Researcher: This site mixes charged side chains with small hydrophobic patches across helices, strands and loops, so a binder must cover greasy surface without stranding charges. The target is an HTH hxlR-type domain-containing protein from Eubacteriales, and the binder is a nanobody, numbered sequentially along its chain.

Target: MADIKIKKDHCPLILTHSLIGGKWKLKILWHILQGDNRFSELKKEIPGISEKVLYSNLKELEDARLLYREVIKEKKPSVIRYRLSEEGVEVRALIDAAHRFANRYAKKHIHTKK

Starting nanobody: QVQLVESGGGLVQAGGSLRLSCAASGATSLILATTWFRQAPGKEREFVAAVRLYNGKTTYLPSVKGRFTISRDNAKNTVYLQMSSLKPEDTAVYYCGGSRIAAPGRLSDVDYWGQGTQVTVSS

Backbone model:
Amino acid sequence: MADIKIKKDHCPLILTHSLIGGKWKLKILWHILQGDNRFSELKKEIPGISEKVLYSNLKELEDARLLYREVIKEKKPSVIRYRLSEEGVEVRALIDAAHRFANRYAKKHIHTKK
Amino acid sequence: QVQLVESGGGLVQAGGSLRLSCAASGATSLILATTWFRQAPGKEREFVAAVRLYNGKTTYLPSVKGRFTISRDNAKNTVYLQMSSLKPEDTAVYYCGGSRIAAPGRLSDVDYWGQGTQVTVSS
Repeated sequence: MADIKIKKDHCPLILTHSLIGGKWKLKILWHILQGDNRFSELKKEIPGISEKVLYSNLKELEDARLLYREVIKEKKPSVIRYRLSEEGVEVRALIDAAHRFANRYAKKHIHTKK
Repeated sequence: QVQLVESGGGLVQAGGSLRLSCAASGATSLILATTWFRQAPGKEREFVAAVRLYNGKTTYLPSVKGRFTISRDNAKNTVYLQMSSLKPEDTAVYYCGGSRIAAPGRLSDVDYWGQGTQVTVSS
């Protein structure tokens, strides 16, 4: 599979968005960080995601080298899981920051939470 | 880049206690869980305990549950294994492992290994 193309402008924010942007990628990574690292677990734990969309997003994350597929035992039945690369684990800091920002924003401007 | 250094092993009589330490340095943010494995002479390395660094959840080998306690000191990037009521069958080299998997239990789940510390329990 071809690697992610890096833009010549070298903007870190554009690179970050190209790797983990969109509706689903941070949610997928967050659940893997919590221990949900098999396709069936991710499908169950991420509301509203279709199998096709989950598969394509996992493929894109793998192409970005943030995770990779791992076969555990060749039988019994065969178990496939997604393991984070070192770069993939580093996204945790971004997710934590995003949670803090969104929670603070919602508390101040979105008064639906008790 | 991640280094793990075990310490605290030694010789102890049956019924005694030891506390092992696993000090992590380098890119420690890459570690989602810390494990202890042990290897007795002539045997395969076996899982002993793990702690998930994100939420503190622990798991134990059934034969050590209630006798061993895994804990962490995030300020020191150190994980401890407090071993109590030690038996001769606990004699082994104890290895600290770091994993990019939040719930490790298999040997293959470990991404970073320490060099090990010897624990010898005499009768």

Modeller: All structures and outcomes here are computed, and experiments might disagree.

Researcher: Take isoleucine in place of Leu30 and glutamine in place of Asp111. Leu30, in CDR1, rests against target Glu86 and Val89; Asp111, in CDR3, pairs with target Arg83. Is this variant a downgrade?

Modeller: Yes, a large predicted downgrade, with no reliable pose. Losing the salt bridge may contribute, but the edits cannot be separated.

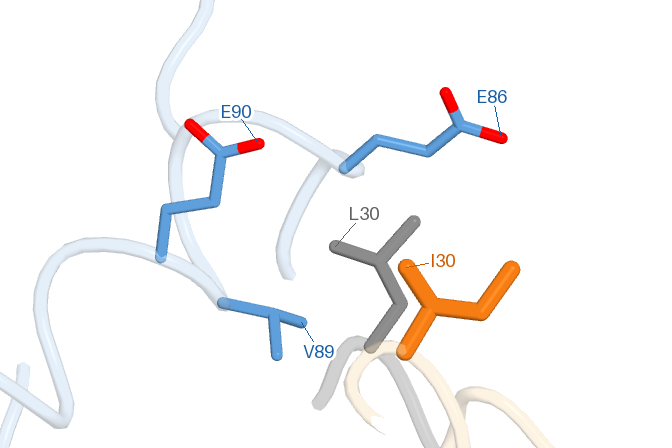
Isoleucine in place of Leu30 near target Glu86, Val89 and Glu90, with the old side chain gray, the new orange and the target blue. Each close-up shows one of several predicted models, with close polar atoms joined by dashes; the text counts only contacts that most of the models share.

Researcher: What do valine in place of Ile101 and glutamine in place of Arg106 do to affinity? These CDR3 positions touch target Arg81 and Arg83, and Ile72, respectively.

Modeller: They raise predicted affinity, making this the running best. Val101 keeps only Arg83, and Gln106 meets target Glu74. Shedding positive charge near a basic strand may help.

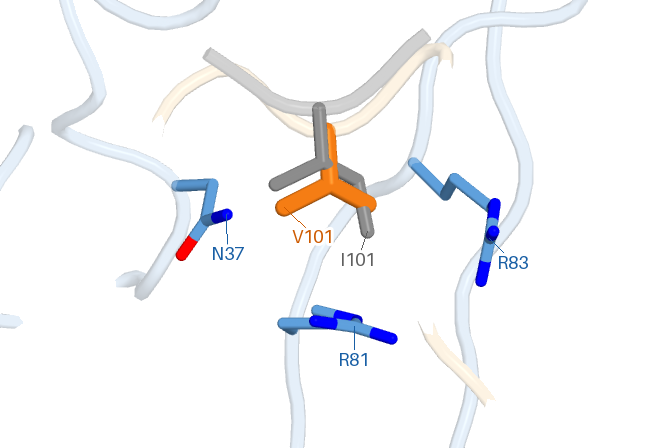
Valine in place of Ile101, near target Arg81 and Arg83.

Researcher: With valine in place of Leu32, which contacts target Leu33 and Val89, and asparagine in place of Tyr112, which hydrogen-bonds to target Glu86, does the binder hold differently?

Modeller: Yes, its modelled hold weakens sharply, and no dependable pose emerges. Both shorter side chains may fall short of their partners.

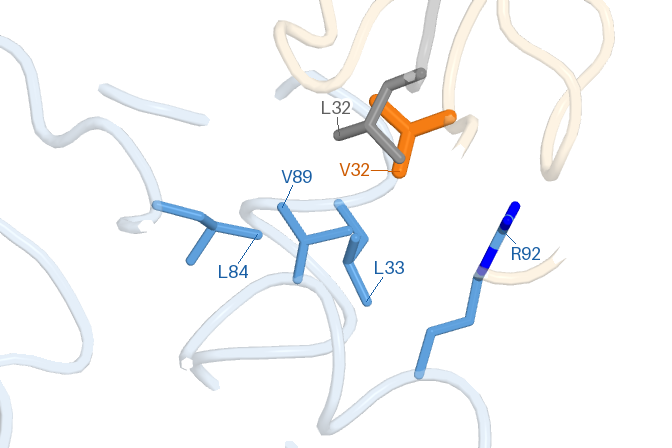
Valine in place of Leu32, near target Leu33 and Val89.

Researcher: Consider valine in place of Leu30, beside target Glu86 and Val89, and asparagine in place of CDR2's Arg52, which grazes target Gln34. A downgrade?

Modeller: No, a predicted upgrade, and the new running best. Val30 lies against target Glu86 and Glu90, while Asn52 brushes target Leu33. Binder Ser29 gains a hydrogen bond to Glu90 and binder Tyr112 leans on Glu86, though binder Arg100 loses its salt bridge there. CDR1 may sit better against the helix.

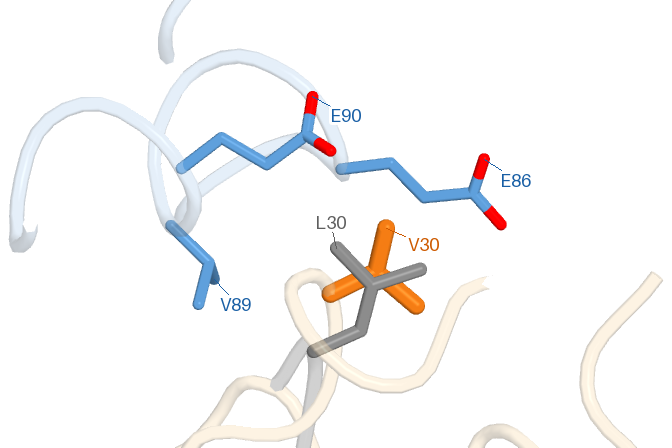
Valine in place of Leu30, near target Glu86, Val89 and Glu90.

Researcher: How does affinity respond to isoleucine in place of Val101, against target Arg83, and tyrosine in place of Gln106, which skims target Ile72 and Glu74?

Modeller: Predicted affinity drops steeply. Ile101 regains target Arg81, and Tyr106 covers Ile72, Glu74 and Lys75, but binder Ser29 and Val30 lose target Glu90. Extra CDR3 bulk may pull CDR1 out of position.

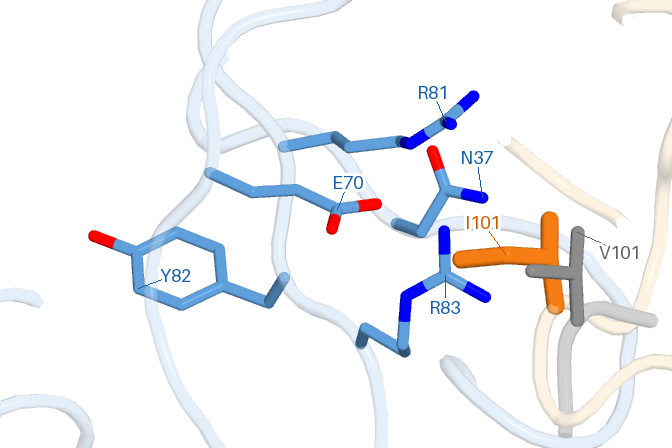
Isoleucine in place of Val101, near target Arg81 and Arg83.

Researcher: Try glycine in place of Ser29 and tyrosine in place of Asp109. Ser29 hydrogen-bonds to target Glu90 and, through backbone, Arg92; Asp109 has a salt bridge to target Arg81 and a backbone bond to Arg83. Does the hold change?

Modeller: Yes, it is predicted to be far weaker, without a trustworthy pose. Removing polar anchors from both loops could explain that.

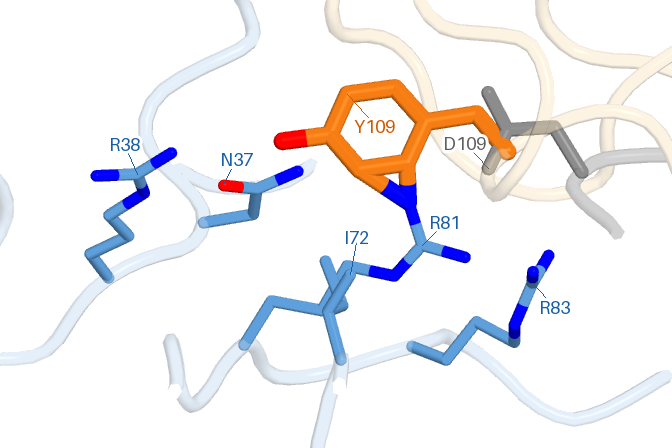
Tyrosine in place of Asp109, near target Arg81 and Arg83.

Researcher: Is alanine in place of Ser29, with phenylalanine in place of Asp111, a downgrade? The originals engage target Glu90 and Arg92, and Arg83, respectively.

Modeller: Yes, a severe one in the prediction. Ala29 only grazes target Val89 and Arg92, Phe111 lies against Arg83, and binder Arg100 loses its bond to target Tyr68. Nonpolar contact seems a poor substitute for the polar pairings.

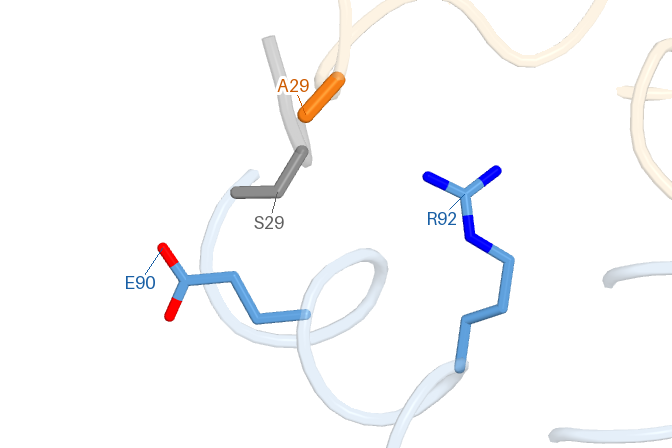
Alanine in place of Ser29, near target Glu90 and Arg92.

Researcher: What happens to affinity with isoleucine in place of Leu32, on target Leu33 and Val89, and threonine in place of Ser99, just reaching target Arg83?

Modeller: Predicted affinity falls. Ile32 keeps both partners, and Thr99 has no lasting contact. The contacts hardly explain it; branching near the backbone might fit poorly.

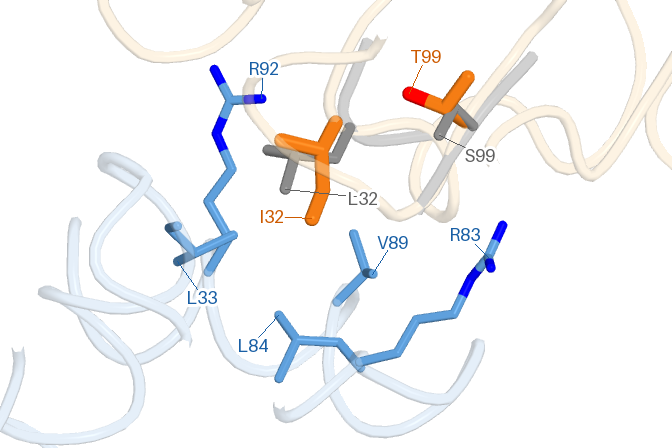
Isoleucine in place of Leu32 and threonine in place of Ser99, near target Leu33, Arg83 and Val89.

Researcher: Take leucine in place of Arg100 and asparagine in place of Asp111, the partner of target Arg83. Arg100, though near that same positive charge, hydrogen-bonds to target Tyr68 and the Leu84 backbone, and lies along Ser85, Glu86 and Val89. Any difference in hold?

Modeller: Yes, much of the modelled hold goes. Leu100 retains only Glu86, Asn111 scarcely reaches Arg83, and binder Ser29 and Val30 leave target Glu90. Arginine's hydrogen bonds, aspartate's charge, or both probably matter.

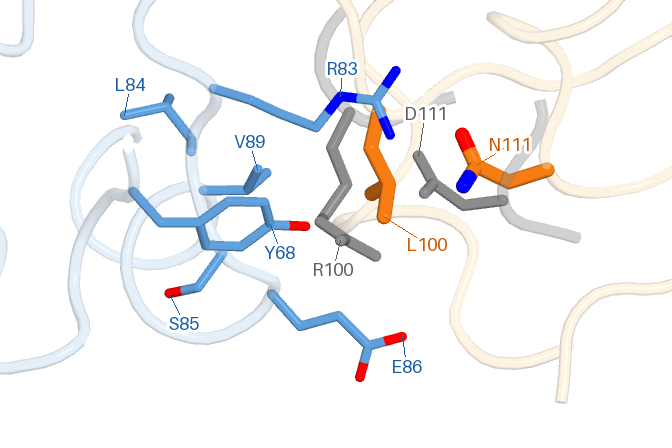
Leucine in place of Arg100 and asparagine in place of Asp111, near target Tyr68, Arg83 and Glu86.

Researcher: Would tyrosine in place of both Ala102 and Asp109 be a downgrade? Ala102 skims target Ile32 through Gly35; Asp109 engages target Arg81 and Arg83.

Modeller: Yes, a large computed downgrade, and the pose shifts. Tyr102 touches target Gln34 and bonds backbone to backbone with Leu33. Tyr109 contacts Arg83 and bonds to the target's Leu84 backbone, but the salt bridge is gone, as are binder Val30's contacts with target Glu86 and Glu90. The rings may force a poorer seating.

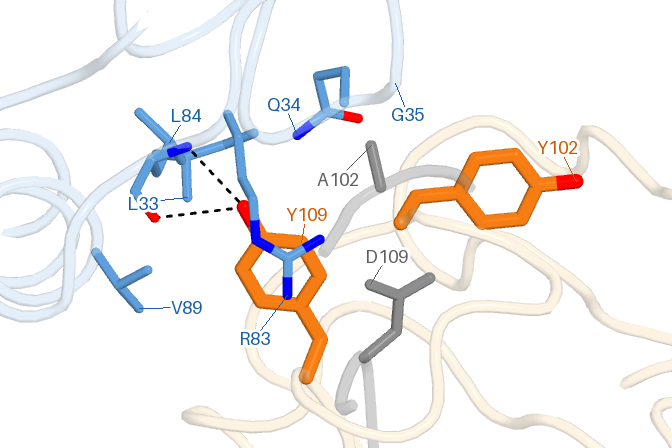
Tyrosine in place of Ala102 and Asp109, near target Leu33, Gln34 and Arg83, with the old binder laid onto the new pose.

Researcher: How does affinity fare with aspartate in place of Tyr54 and phenylalanine in place of Arg100? Tyr54, in CDR2, covers target Leu33, Gln34 and Arg92 and hydrogen-bonds to Asp96; Arg100 bonds to target Tyr68 and Leu84.

Modeller: Predicted affinity plunges, and the pose is uncertain. Asp54 would probably repel Asp96, and phenylalanine cannot supply arginine's hydrogen bonds.

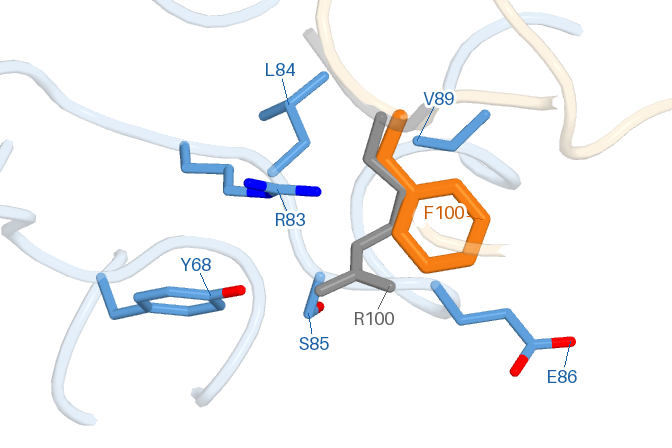
Phenylalanine in place of Arg100, near target Tyr68, Leu84 and Glu86.

Researcher: Does the hold change with glycine in place of Ser29, partner of target Glu90 and Arg92, and lysine in place of Leu32, on target Leu33 and Val89?

Modeller: Yes, it is expected to be far weaker, with no convincing pose. Burying a charge against that hydrophobic patch is plausibly costly, and the serine hydroxyl goes too.

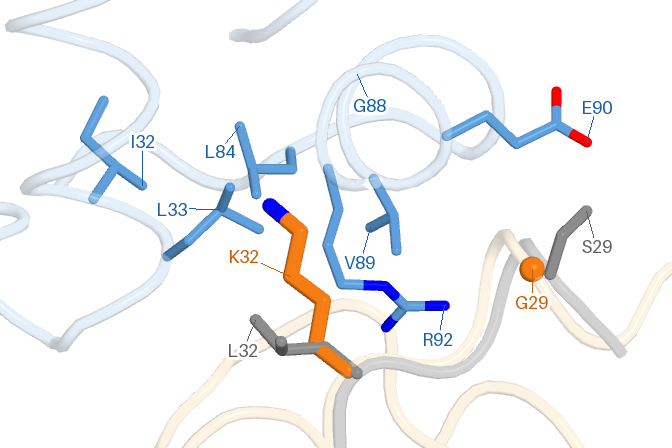
Glycine in place of Ser29 and lysine in place of Leu32, near target Leu33, Val89 and Glu90, with the variant laid onto the earlier pose.

Researcher: Pair aspartate in place of Tyr54, which bonds to target Asp96, with valine in place of Ser99, which grazes target Arg83. A downgrade?

Modeller: Yes, a steep predicted one, again without a settled pose. Asp54 recurring in such a result casts suspicion on it, though it never appears alone.

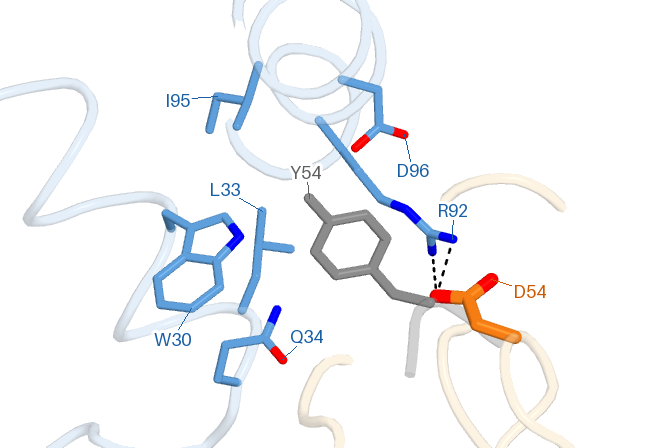
Aspartate in place of Tyr54, near target Leu33, Arg92 and Asp96.

Researcher: What do glycine in place of Ala102 and proline in place of Leu107 do to affinity? Ala102 brushes target Ile32 through Gly35; Leu107 has no stable contact.

Modeller: They raise predicted affinity, so this becomes the running best. Gly102 still makes only light contact, while Pro107 meets target Glu74. Binder Gln106, Ser108 and Arg100 gain packing against target Ile72, Lys73 and Leu84 respectively, though binder Tyr112 packs less on Glu86. Glycine's freedom and proline's rigidity may together shape CDR3 favorably.

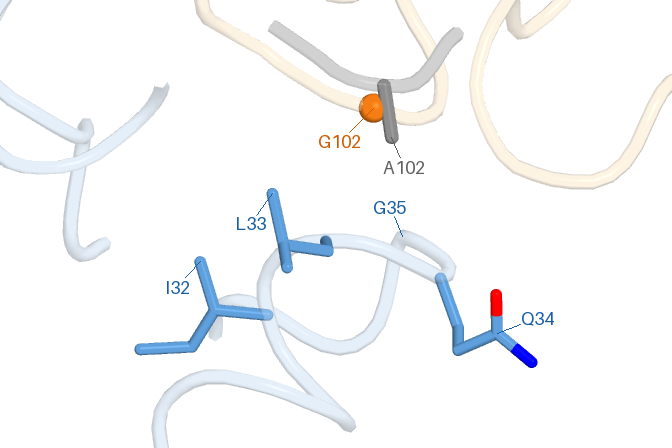
Glycine in place of Ala102, near target Ile32 through Gly35.

Researcher: With proline in place of Ala103, which skims target Gly35, and glutamate in place of Val110, which lacks a steady partner, is the hold different?

Modeller: Yes, far weaker in the model. Pro103 presses on Gly35 and Glu110 finds no partner, while binder residues 106 to 108 lose packing on target Ile72 through Glu74. The loop may be distorted.

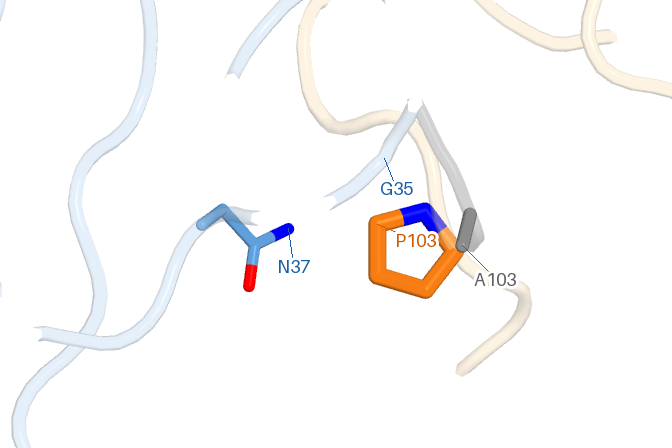
Proline in place of Ala103, near target Gly35 and Asn37.

Researcher: Is glycine in place of Ser29, bonded to target Glu90 and Arg92, with phenylalanine in place of Pro107, against target Glu74, a downgrade?

Modeller: Yes, a predicted downgrade. Gly29 keeps only the backbone bond to Arg92, and Phe107 makes no sustained contact. Binder Gln106 loses target Ile72 and Glu74, and binder Arg100 its bond to target Tyr68. Both loops probably loosen.

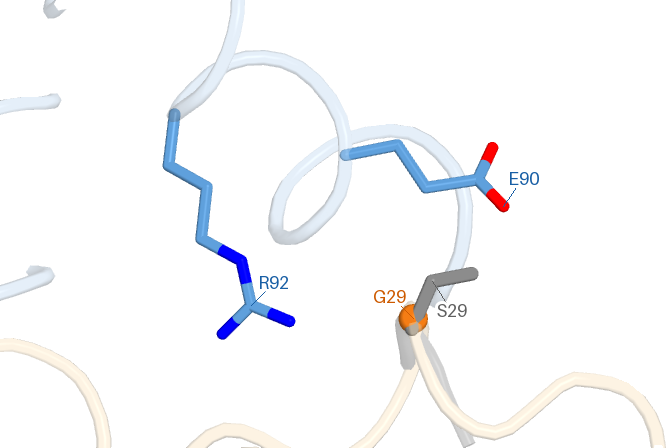
Glycine in place of Ser29, near target Glu90 and Arg92.

Researcher: Which design is best overall?

Modeller: The one carrying Val30, Asn52, Val101, Gly102, Gln106 and Pro107. It is predicted to bind far better than the start, with a confidently modelled interface.

Final nanobody: QVQLVESGGGLVQAGGSLRLSCAASGATSVILATTWFRQAPGKEREFVAAVNLYNGKTTYLPSVKGRFTISRDNAKNTVYLQMSSLKPEDTAVYYCGGSRVGAPGQPSDVDYWGQGTQVTVSS

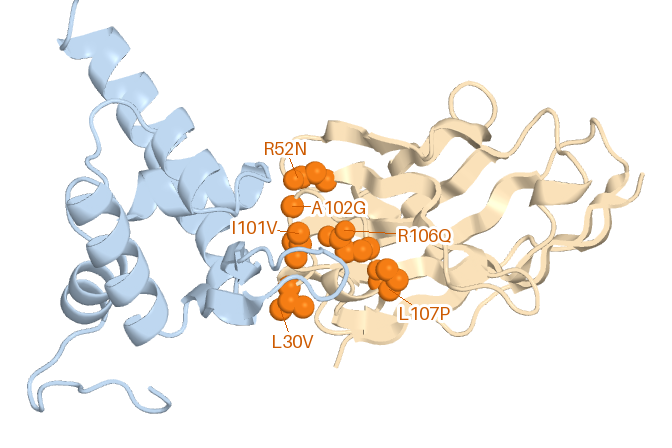
The final complex, target pale blue and binder pale orange, with side chains that differ from the start as orange spheres.

Researcher: What does this target want from a binder?

Modeller: The predictions favor aspartates at binder positions 109 and 111 facing target Arg81 and Arg83, and Arg100 bonding to target Tyr68 and Leu84. Along the helices, they favor Ser29's hydroxyl for target Glu90, a compact Val30, Leu32 on target Leu33 and Val89, and Tyr54 and Tyr112 bonding to target Asp96 and Glu86. In CDR3, small residues at 101 and 102 accompany Gln106 and Pro107 against the target's Glu74 loop.

They disfavor neutralizing those aspartates, introducing charge at 32 or 54, placing proline at 103, and adding aromatic bulk to CDR3, even where it makes new contacts. Because every edit comes paired, each single-position preference remains an inference.